# Fitting a minibinder to Immunity protein 22

The surface covered on Immunity protein 22 from Selenomonas ruminantium consists of an acidic helix, an exposed strand, and loops that mix aromatic and acidic side chains. A 68-residue minibinder lies across it, using mainly its first helix and its sheet.

Target sequence: MSDKCVSVFAGNLRDEDELYDYTEFRFNEDAPDDDEYDGYECVCCKDFGIDLAEVDEDFVEVIWKDGQHDLYKLLEGCSYLESFKNEIVNETDDDKMYNSAVLFYNYNYGGKKGTEKAGFTYLGTYAYEE

Starting binder: MILEERRRRIRAAIDEGRPVEVRDRRGERTRINAEEFERILREHRGPVQIVAIDPDDLTSVHSQYFRR

Co-folded model of the target and the binder:
Amino acid sequence: MSDKCVSVFAGNLRDEDELYDYTEFRFNEDAPDDDEYDGYECVCCKDFGIDLAEVDEDFVEVIWKDGQHDLYKLLEGCSYLESFKNEIVNETDDDKMYNSAVLFYNYNYGGKKGTEKAGFTYLGTYAYEE
Amino acid sequence: MILEERRRRIRAAIDEGRPVEVRDRRGERTRINAEEFERILREHRGPVQIVAIDPDDLTSVHSQYFRR
């Protein structure tokens, strides 16, 4: 896999704020020092066993679309979509509908496609090009 | 690179008149203009959550984090 890849998770949550709370990288408020942000937590990352040392939160994109949408519609607006859109659609179940996505750019999750946690499903990791 | 692509997409949303907001630690959202967005990119330390809201399709919102 090239180092330019994206790991894609999609699911269904109750509302937009739940999605942001699920996917945010939160600093542990008991952490001792303002010049260091070690001690980040991410509920999504805990659920899927994603090591925060291997993820750059600057390369995470989160999508909320009210209602229910197929994967094509869900992912509109994410970075470099045209580069991986056809591959991800060809490799996923096209009868599923979603309201949420989280995308980890430049990170290869390496888990089994279809793994489900907390209403989210890992849909695979795909190469993208600039 | 991915951060430049994201910056371009958010700036384009602002220029098109779409609402773009910064979400703070408490979940409070403040709408920002292009000048404020560029200032945030230059000056922030630690994670920032920026939310784009598509006014022509009320079912679309994108959230992106930026770090210095």
């Amino acid at each position: 896999m090239s180092d330019k890849c994206v790991s894609v998770f999609a699911g269904n949550l109750r509302d937009e704020d739940e999605l942001y709370d699920y996917t945010e990288f939160r600093f542990n408020e008991d952490a001792p020092d303002d010049d260091e942000y070690d001690g980040y937590e991410c509920v999504c990352c805990k659920d899927f066993g994603i090591d925060l040392a291997e993820v750059d939160e600057d390369f995470v994109e989160v999508i909320w679309k009210d209602g229910q949408h197929d994967l094509y519609k869900l992912l509109e607006g994410c970075s470099y979509l045209e580069s991986f859109k056809n591959e991800i659609v060809n490799e996923t179940d096209d009868d599923k509908m979603y309201n949420s996505a989280v995308l980890f750019y430049n990170y290869n999750y390496g888990g089994k496609k279809g793994t489900e946690k907390a209403g989210f499903t890992y849909l695979g990791t795909y190469a993208y090009e600039e | 690179m991915i951060l430049e692509e994201r910056r371009r997409r958010i700036r384009a949303a602002i220029d098109e008149g779409r609402p773009v907001e910064v979400r703070d630690r408490r979940g409070e959202r403040t709408r920002i203009n292009a000048e404020e967005f560029e200032r945030i990119l230059r000056e922030h330390r630690g994670p920032v959550q920026i939310v784009a809201i598509d006014p022509d399709d009320l079912t679309s919102v994108h959230s992106q984090y930026f770090r210095r």

All structures and outcomes here are computed, and none has been checked by experiment. Mutations are always in the binder, and each mutant is compared with the template, the best design so far.

## The first helix and the sheet

Binder Met1 and Glu5 contact target Tyr80, while binder Arg23 rests on target Tyr20 and pairs with Asp21 and Glu24. What does M1Q/E5K/R23P do?

Predicted affinity decreases sharply, and no reliable pose emerges. Proline cannot form salt bridges and may distort the strand, though the other mutations could contribute.

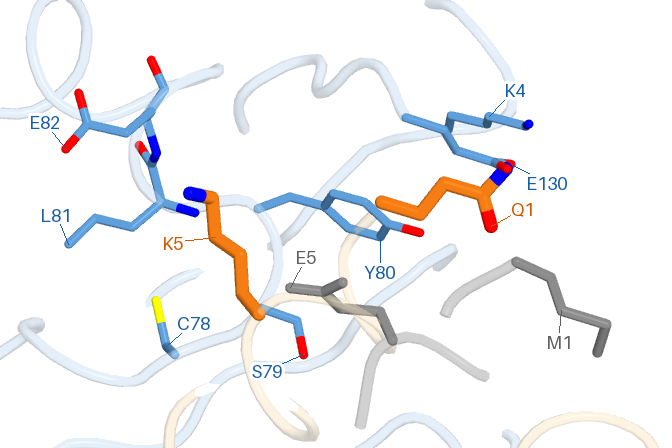
E5K and M1Q laid onto the template's pose near target Tyr80 and Glu130, with old side chains gray, new ones orange and target residues blue. Throughout, dashed lines are the polar contacts of just the one model drawn; the discussion ignores those that don't recur across predictions.

How does M1Y/L58W/R67Y fare, given that binder Met1 bonds to target Tyr80, binder Leu58 has no steady partner, and binder Arg67 engages target Glu57 and Asp58?

Predicted affinity decreases, with the placement uncertain. Losing a positive charge beside an acidic loop is a plausible cause.

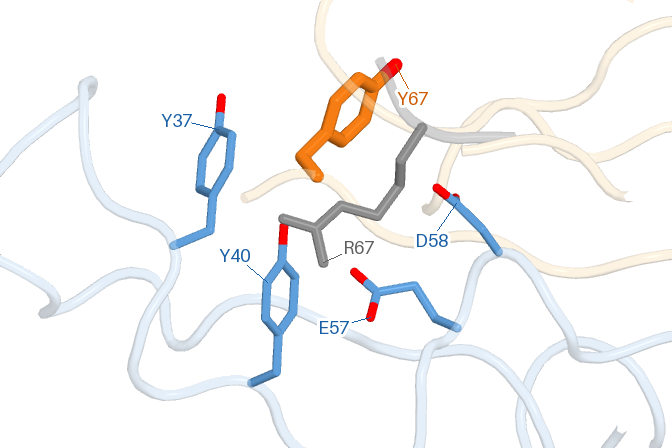
R67Y laid onto the template's pose beside target Glu57 and Asp58.

Binder Leu3 lies against target Asp58 and Phe59, binder Arg6 pairs with target Glu61, and binder Gln64 grazes that glutamate. What follows from L3N/R6M/Q64S?

The mutant has no dependable pose, and predicted affinity decreases. Polar asparagine may be a poor partner for target Phe59.

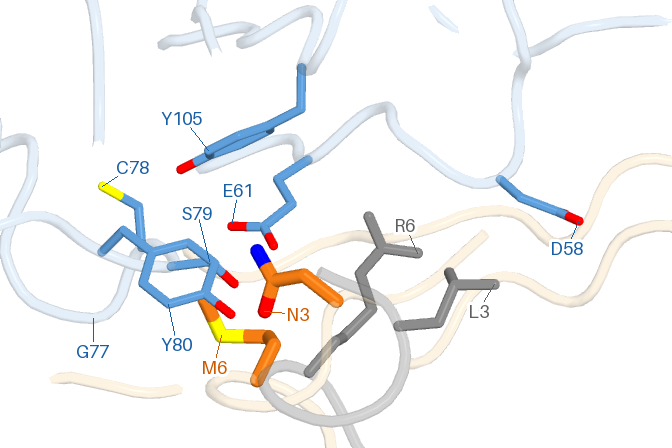
R6M and L3N laid onto the template's pose near target Asp58 and Glu61.

R6S/R25E/V51Y/Q64A removes the same salt bridge to target Glu61 and changes three residues that scarcely reach the target. Does it matter?

Predicted affinity is about unchanged, so the template stays. Binder Ser6 hydrogen-bonds to target Glu61 and Ser79, and binder Tyr51 meets target Tyr20, perhaps offsetting lost backbone pairing with target Trp64.

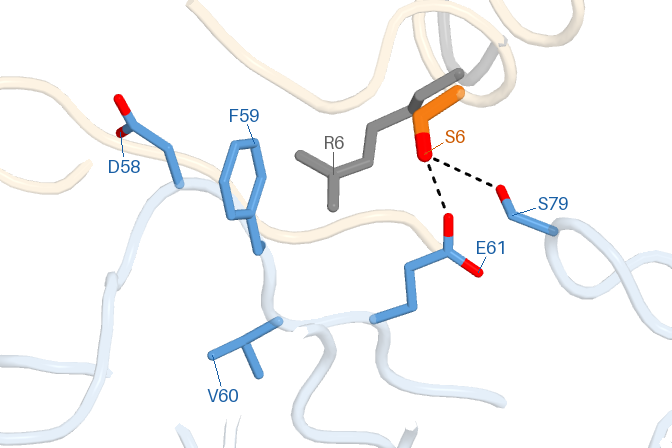
R6S beside target Glu61 and Ser79.

What about V51I/L58G/Q64L/F66R? Binder Val51 skims target Tyr20, binder Leu58 lacks a steady contact, and binder Gln64 and Phe66 brush target Glu61 and Asp58, respectively.

Predicted affinity increases, and this mutant becomes the template. Binder Ile51 now packs against target Tyr20, whose backbone also bonds to binder Gln49. Better coverage of that tyrosine may help, but pairing with target Trp64 is lost and no mutation is isolated.

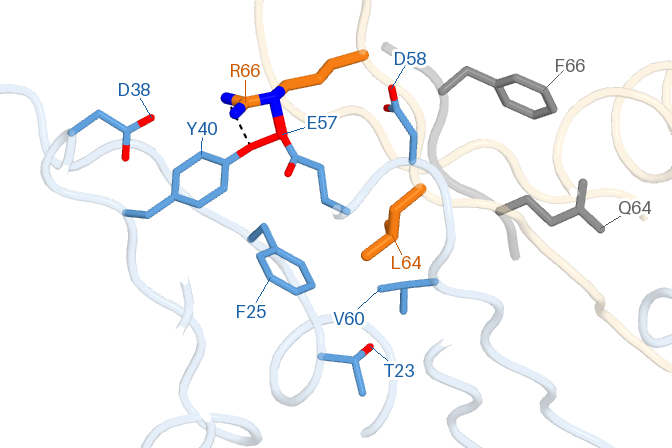
Q64L and F66R near target Tyr40, Glu57 and Asp58.

## Around the target's acidic helix

Binder Arg23 now pairs with target Asp17 and Asp21 and rests on Tyr20, while binder Ser63 and Arg66 make little contact. What is expected of R23I/S63K/R66K?

A large decrease in predicted affinity follows, without a trustworthy pose. Isoleucine cannot balance the helix's negative charge, which probably contributes.

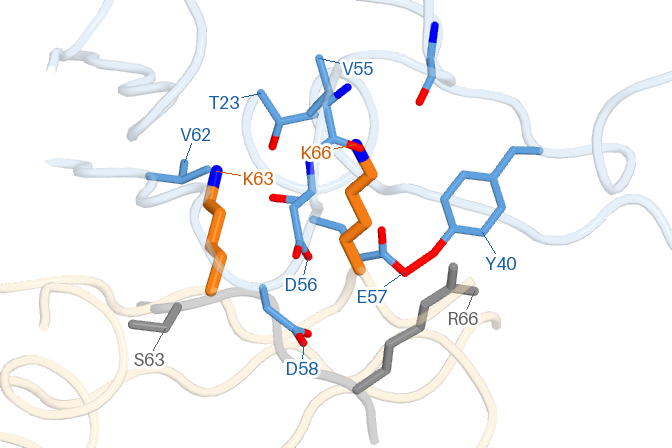
S63K and R66K laid onto the template's pose near target Tyr40, Asp58 and Val62.

E5I/R9Q/R23K/R25E keeps that positive charge. Binder Glu5 sits on target Ser79 and Tyr80, while binder Arg9 and Arg25 graze target Gly77 and Arg26, respectively. What happens?

Predicted affinity decreases. Binder Ile5 still meets target Tyr80, but binder Lys23 hardly reaches the helix, suggesting that arginine's reach and flat guanidinium group matter alongside charge.

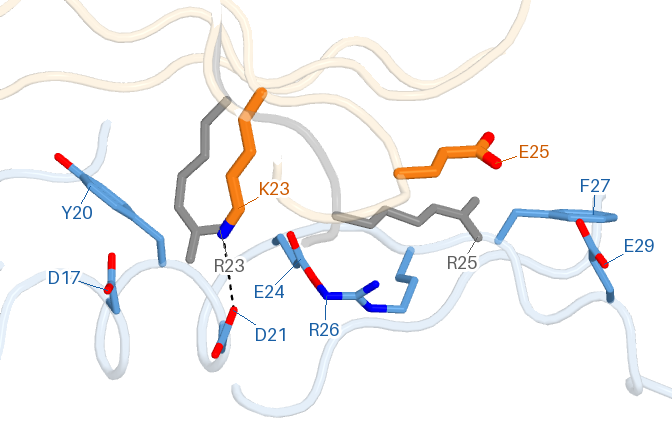
R23K and R25E near target Asp17, Tyr20, Asp21 and Arg26.

Binder Gln49 bonds to the backbone of target Tyr20, and binder Ile51 packs against that residue. How does E5M/Q49L/I51F perform, also replacing the glutamate on target Tyr80?

Predicted affinity decreases greatly, leaving the pose unresolved. Leucine lacks glutamine's hydrogen-bonding side chain, a possible reason.

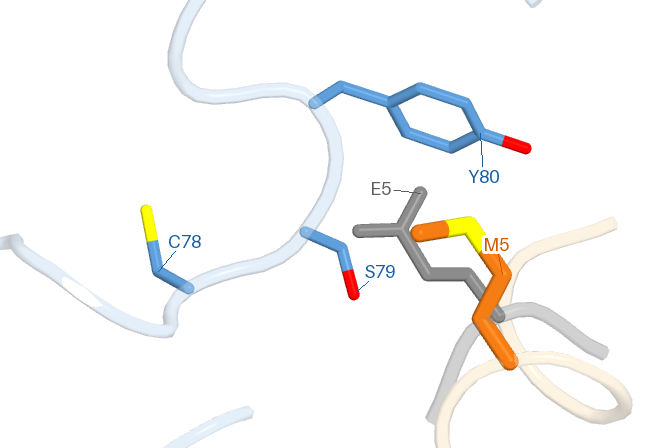
E5M beside target Cys78, Ser79 and Tyr80.

What does R6K/R23I/H62F bring? Binder Arg6 pairs with target Glu61, binder Arg23 holds the acidic helix, and binder His62 only brushes target Val60 and Glu61.

There is a steep decrease in predicted affinity and no convincing placement. Both mutants carrying R23I behave this way, pointing to its lost salt bridges without proving the case.

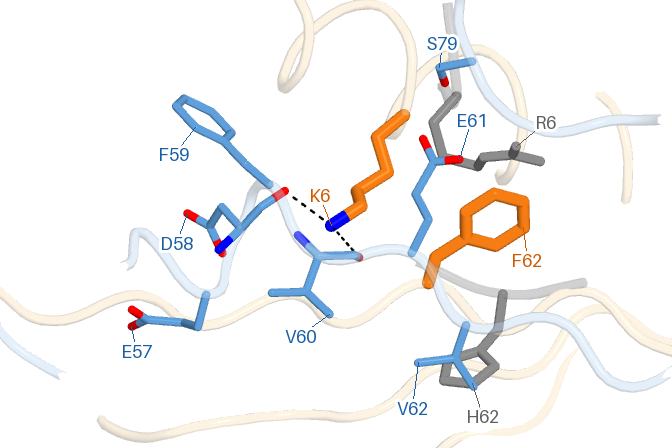
R6K and H62F near target Val60 and Glu61.

## The aromatic patch and outlying contacts

Binder Ile2 nestles among target Phe59, Ser79, Tyr80 and Tyr105, binder Glu5 shares Ser79 and Tyr80, and binder Val61 skims target Val62. What does I2V/E5K/V61L change?

Predicted affinity decreases. Binder Val2 and Lys5 keep the aromatic contacts but lose target Ser79, and binder Arg6 loses its salt bridge. The helix may sit less snugly.

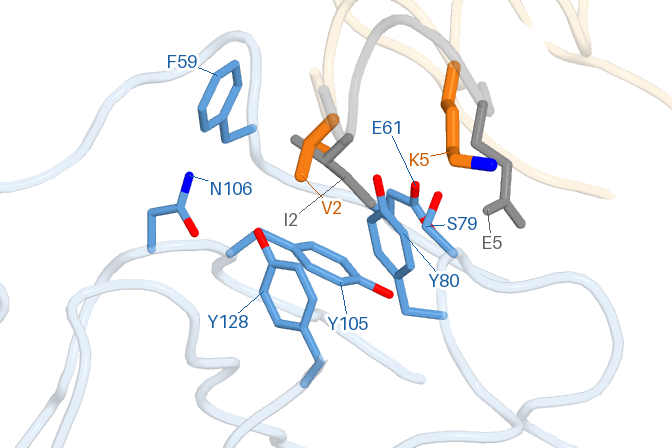
I2V and E5K among target Phe59, Ser79, Tyr80 and Tyr105.

Binder Met1 contacts target Tyr80 and Glu130, binder Arg6 bonds to target Glu61 and Gly77, and binder His62 is peripheral. How does M1S/R6M/H62L compare?

Predicted affinity increases, making this the template. The backbone of binder Ser1 bonds to target Tyr80 and Glu130, while binder Met6 lies against target Phe59, Glu61 and Tyr105. This packing may compensate for the salt bridge, although R6M earlier accompanies a decrease.

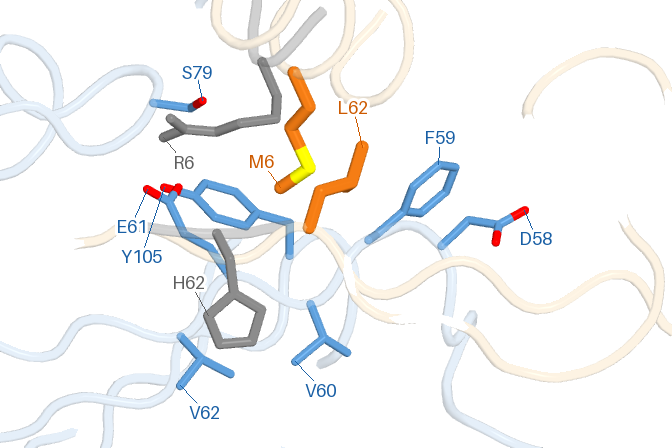
R6M and H62L near target Phe59, Val60, Glu61 and Tyr105.

What results from I2Y/P47L/V61H, when binder Ile2 fills the aromatic patch, binder Pro47 touches target Phe25 and Tyr40, and binder Val61 pairs with target Val62?

Predicted affinity decreases markedly. Binder His61 preserves the backbone pairing, but binder Tyr2 loses target Tyr80 and binder Leu47 loses target Tyr40. Binder Met6 also leaves target Phe59, suggesting that tyrosine crowds the patch.

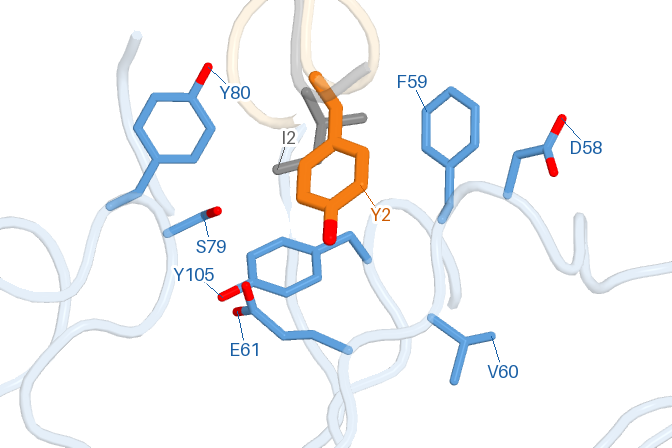
I2Y among target Phe59, Ser79, Tyr80 and Tyr105.

Binder Arg25 has no steady partner, binder Arg29 pairs with target Glu16 and Asp17, and binder Asp57 pairs with target Lys65 near Glu76. What does R25Y/R29M/D57Y do?

The decrease in predicted affinity is large, and the pose is uncertain. Losing those salt bridges probably outweighs any relief of repulsion from target Glu76.

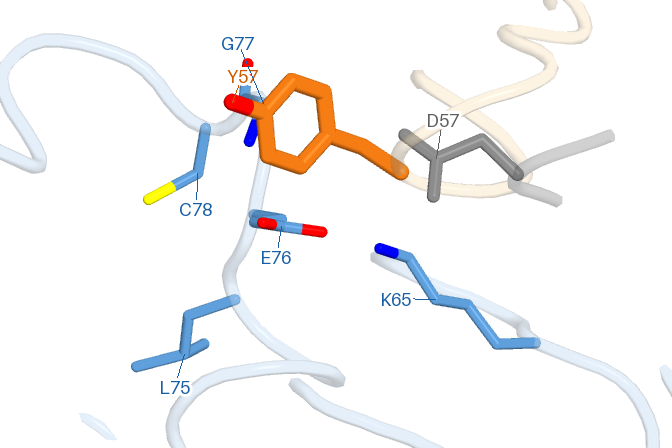
D57Y laid onto the template's pose near target Lys65 and Glu76.

How does L3V/M6I/Q49Y fare? Binder Leu3 and Met6 both touch target Phe59, and binder Gln49 bonds to the backbone of target Tyr20.

Predicted affinity decreases strongly. Binder Val3 retains its contact, but binder Ile6 reaches only target Glu61, and binder Tyr49 rests on target Tyr20 and Glu24 without the hydrogen bond. Backbone pairing with target Val62 also disappears, so several losses may add up.

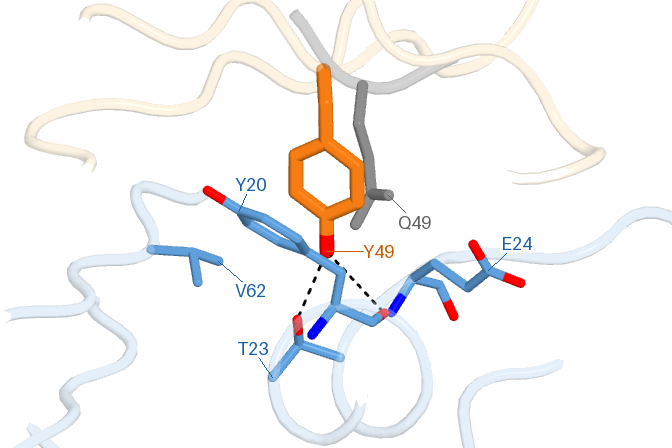
Q49Y beside target Tyr20 and Glu24.

Binder Ser1 bonds to target Tyr80 and Glu130, binder Leu3 touches target Phe59, binder Arg29 pairs with target Glu16 and Asp17, and binder Leu62 grazes target Val60. What follows S1Y/L3A/R29K/L62F?

Predicted affinity decreases steeply, with no settled pose. Shorter side chains at positions 3 and 29 could weaken two separate anchors.

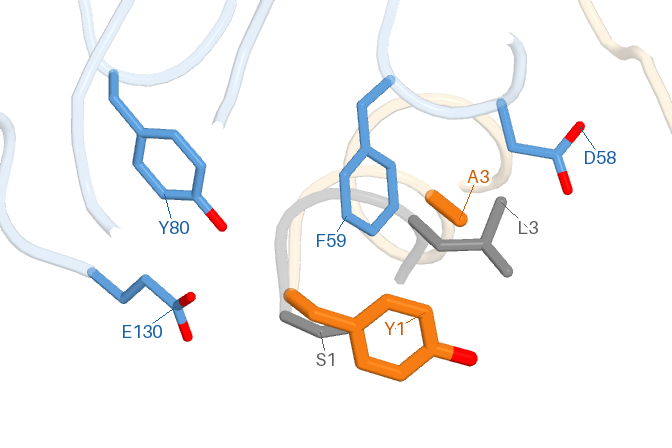
S1Y and L3A laid onto the template's pose near target Phe59, Tyr80 and Glu130.

## The edge strand and neighboring loops

Binder Arg9 engages target Glu61 and the loop from Gly77 to Ser79, binder Leu62 skims target Val60, and binder Tyr65 rests on target Tyr40. What does R9S/L62R/Y65L yield?

Predicted affinity holds roughly level, and the template is kept. Binder Ser9 and Leu65 make little contact, whereas binder Arg62 hydrogen-bonds to target Tyr20, Thr23 and Val62. Gains and losses seem to cancel.

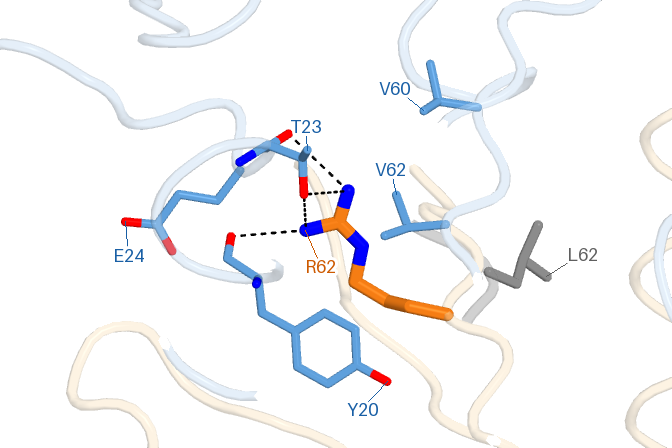
L62R near target Tyr20, Thr23 and Val62, with the old binder laid onto the new pose.

What about M6K/L64R/Y65F? Binder Met6 covers target Phe59, Glu61 and Tyr105, binder Leu64 has no steady contact, and binder Tyr65 touches target Tyr40.

Predicted affinity increases greatly, and the mutant becomes the template. In a shifted pose, binder Lys6 bonds to the backbone of target Asp58, binder Arg64 bonds to target Tyr20 and Thr23 and lies against Glu57, and binder Phe65 hardly engages. Added positive charge plausibly suits this acidic surface, but credit cannot be divided.

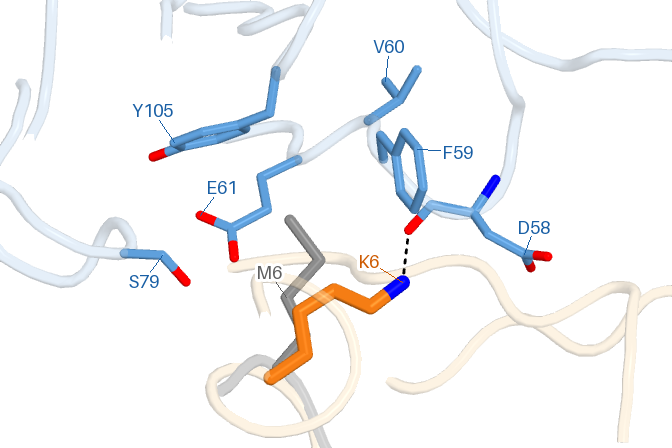
M6K beside target Asp58, Phe59 and Glu61.

Binder Ile2 and Glu5 both touch target Tyr80, binder Leu62 meets target Tyr20 and Val62, and binder Arg66 meets target Tyr40 and Asp58. How does I2V/E5I/L62F/R66W compare?

Predicted affinity decreases sharply. Binder Phe62 and Trp66 add contacts, but binder Val2 loses target Tyr80, binder Ile5 loses target Ser79, and backbone pairing with target Asp66 breaks. The bulkier rings may unsettle the strand.

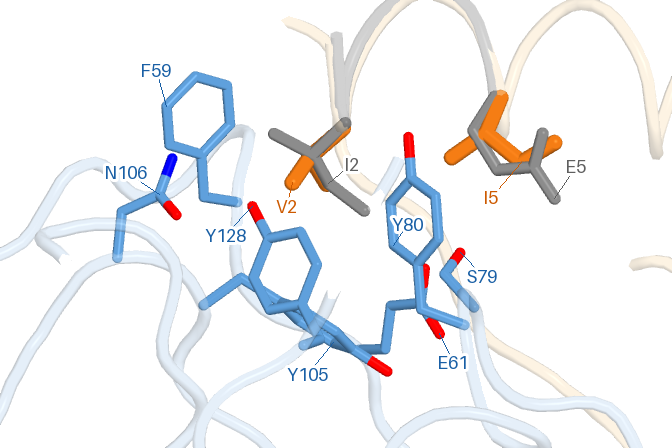
I2V and E5I near target Phe59, Ser79, Tyr80 and Tyr105.

Binder Leu3 lies on target Asp58 and Phe59, binder Leu62 on target Tyr20, and binder Arg67 pairs with target Asp56 and Asp58. What does L3R/L62M/R67E do?

A large decrease in predicted affinity results. Binder Met62 keeps leucine's contacts, and binder Arg3 gains a salt bridge to target Asp58 but leaves Phe59. Binder Glu67 has no steady contact, probably because the acidic loop repels it.

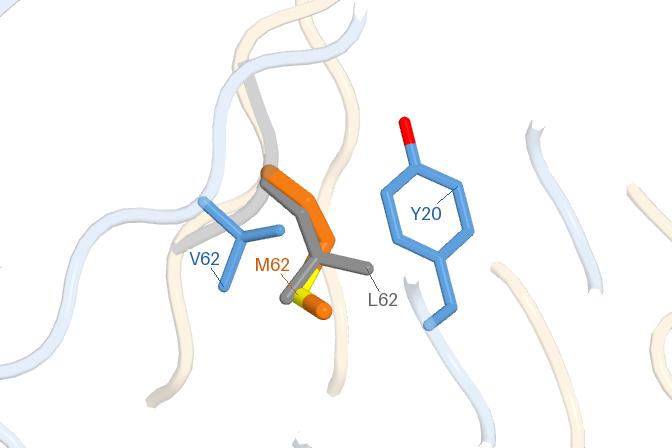
L62M beside target Tyr20 and Val62.

## The whole interface

The best design carries M1S/R6K/V51I/L58G/H62L/Q64R/Y65F/F66R, with a confidently modelled interface and predicted affinity far above the starting binder's.

Final binder: SILEEKRRRIRAAIDEGRPVEVRDRRGERTRINAEEFERILREHRGPVQIIAIDPDDGTSVLSRFRRR

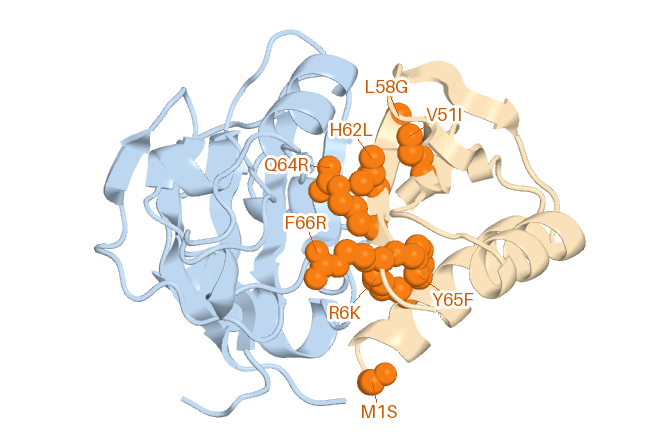
The final complex, with the target pale blue, the binder pale orange and side chains that differ from the start as orange spheres.

Because mutations come in groups, preferences at single positions remain inferences. The predictions favor medium-sized aliphatic side chains, binder Ile2 and Leu3, at the patch formed by target Phe59, Tyr80 and Tyr105. They also favor arginine facing acids: binder Arg23 and Arg29 on the target's helix, and binder Arg67 beside target Asp56 and Asp58. Binder position 6 is more tolerant, with lysine in the best combination.

Around target Tyr20, the favored arrangement has binder Ile51 and Leu62 for packing and Arg64 for hydrogen bonds, while the binder's edge strand pairs with the backbone of target Val62, Trp64 and Asp66. The predictions argue against resizing binder Ile2, replacing Leu3, making Gln49 hydrophobic, or neutralizing or reversing the anchoring charges.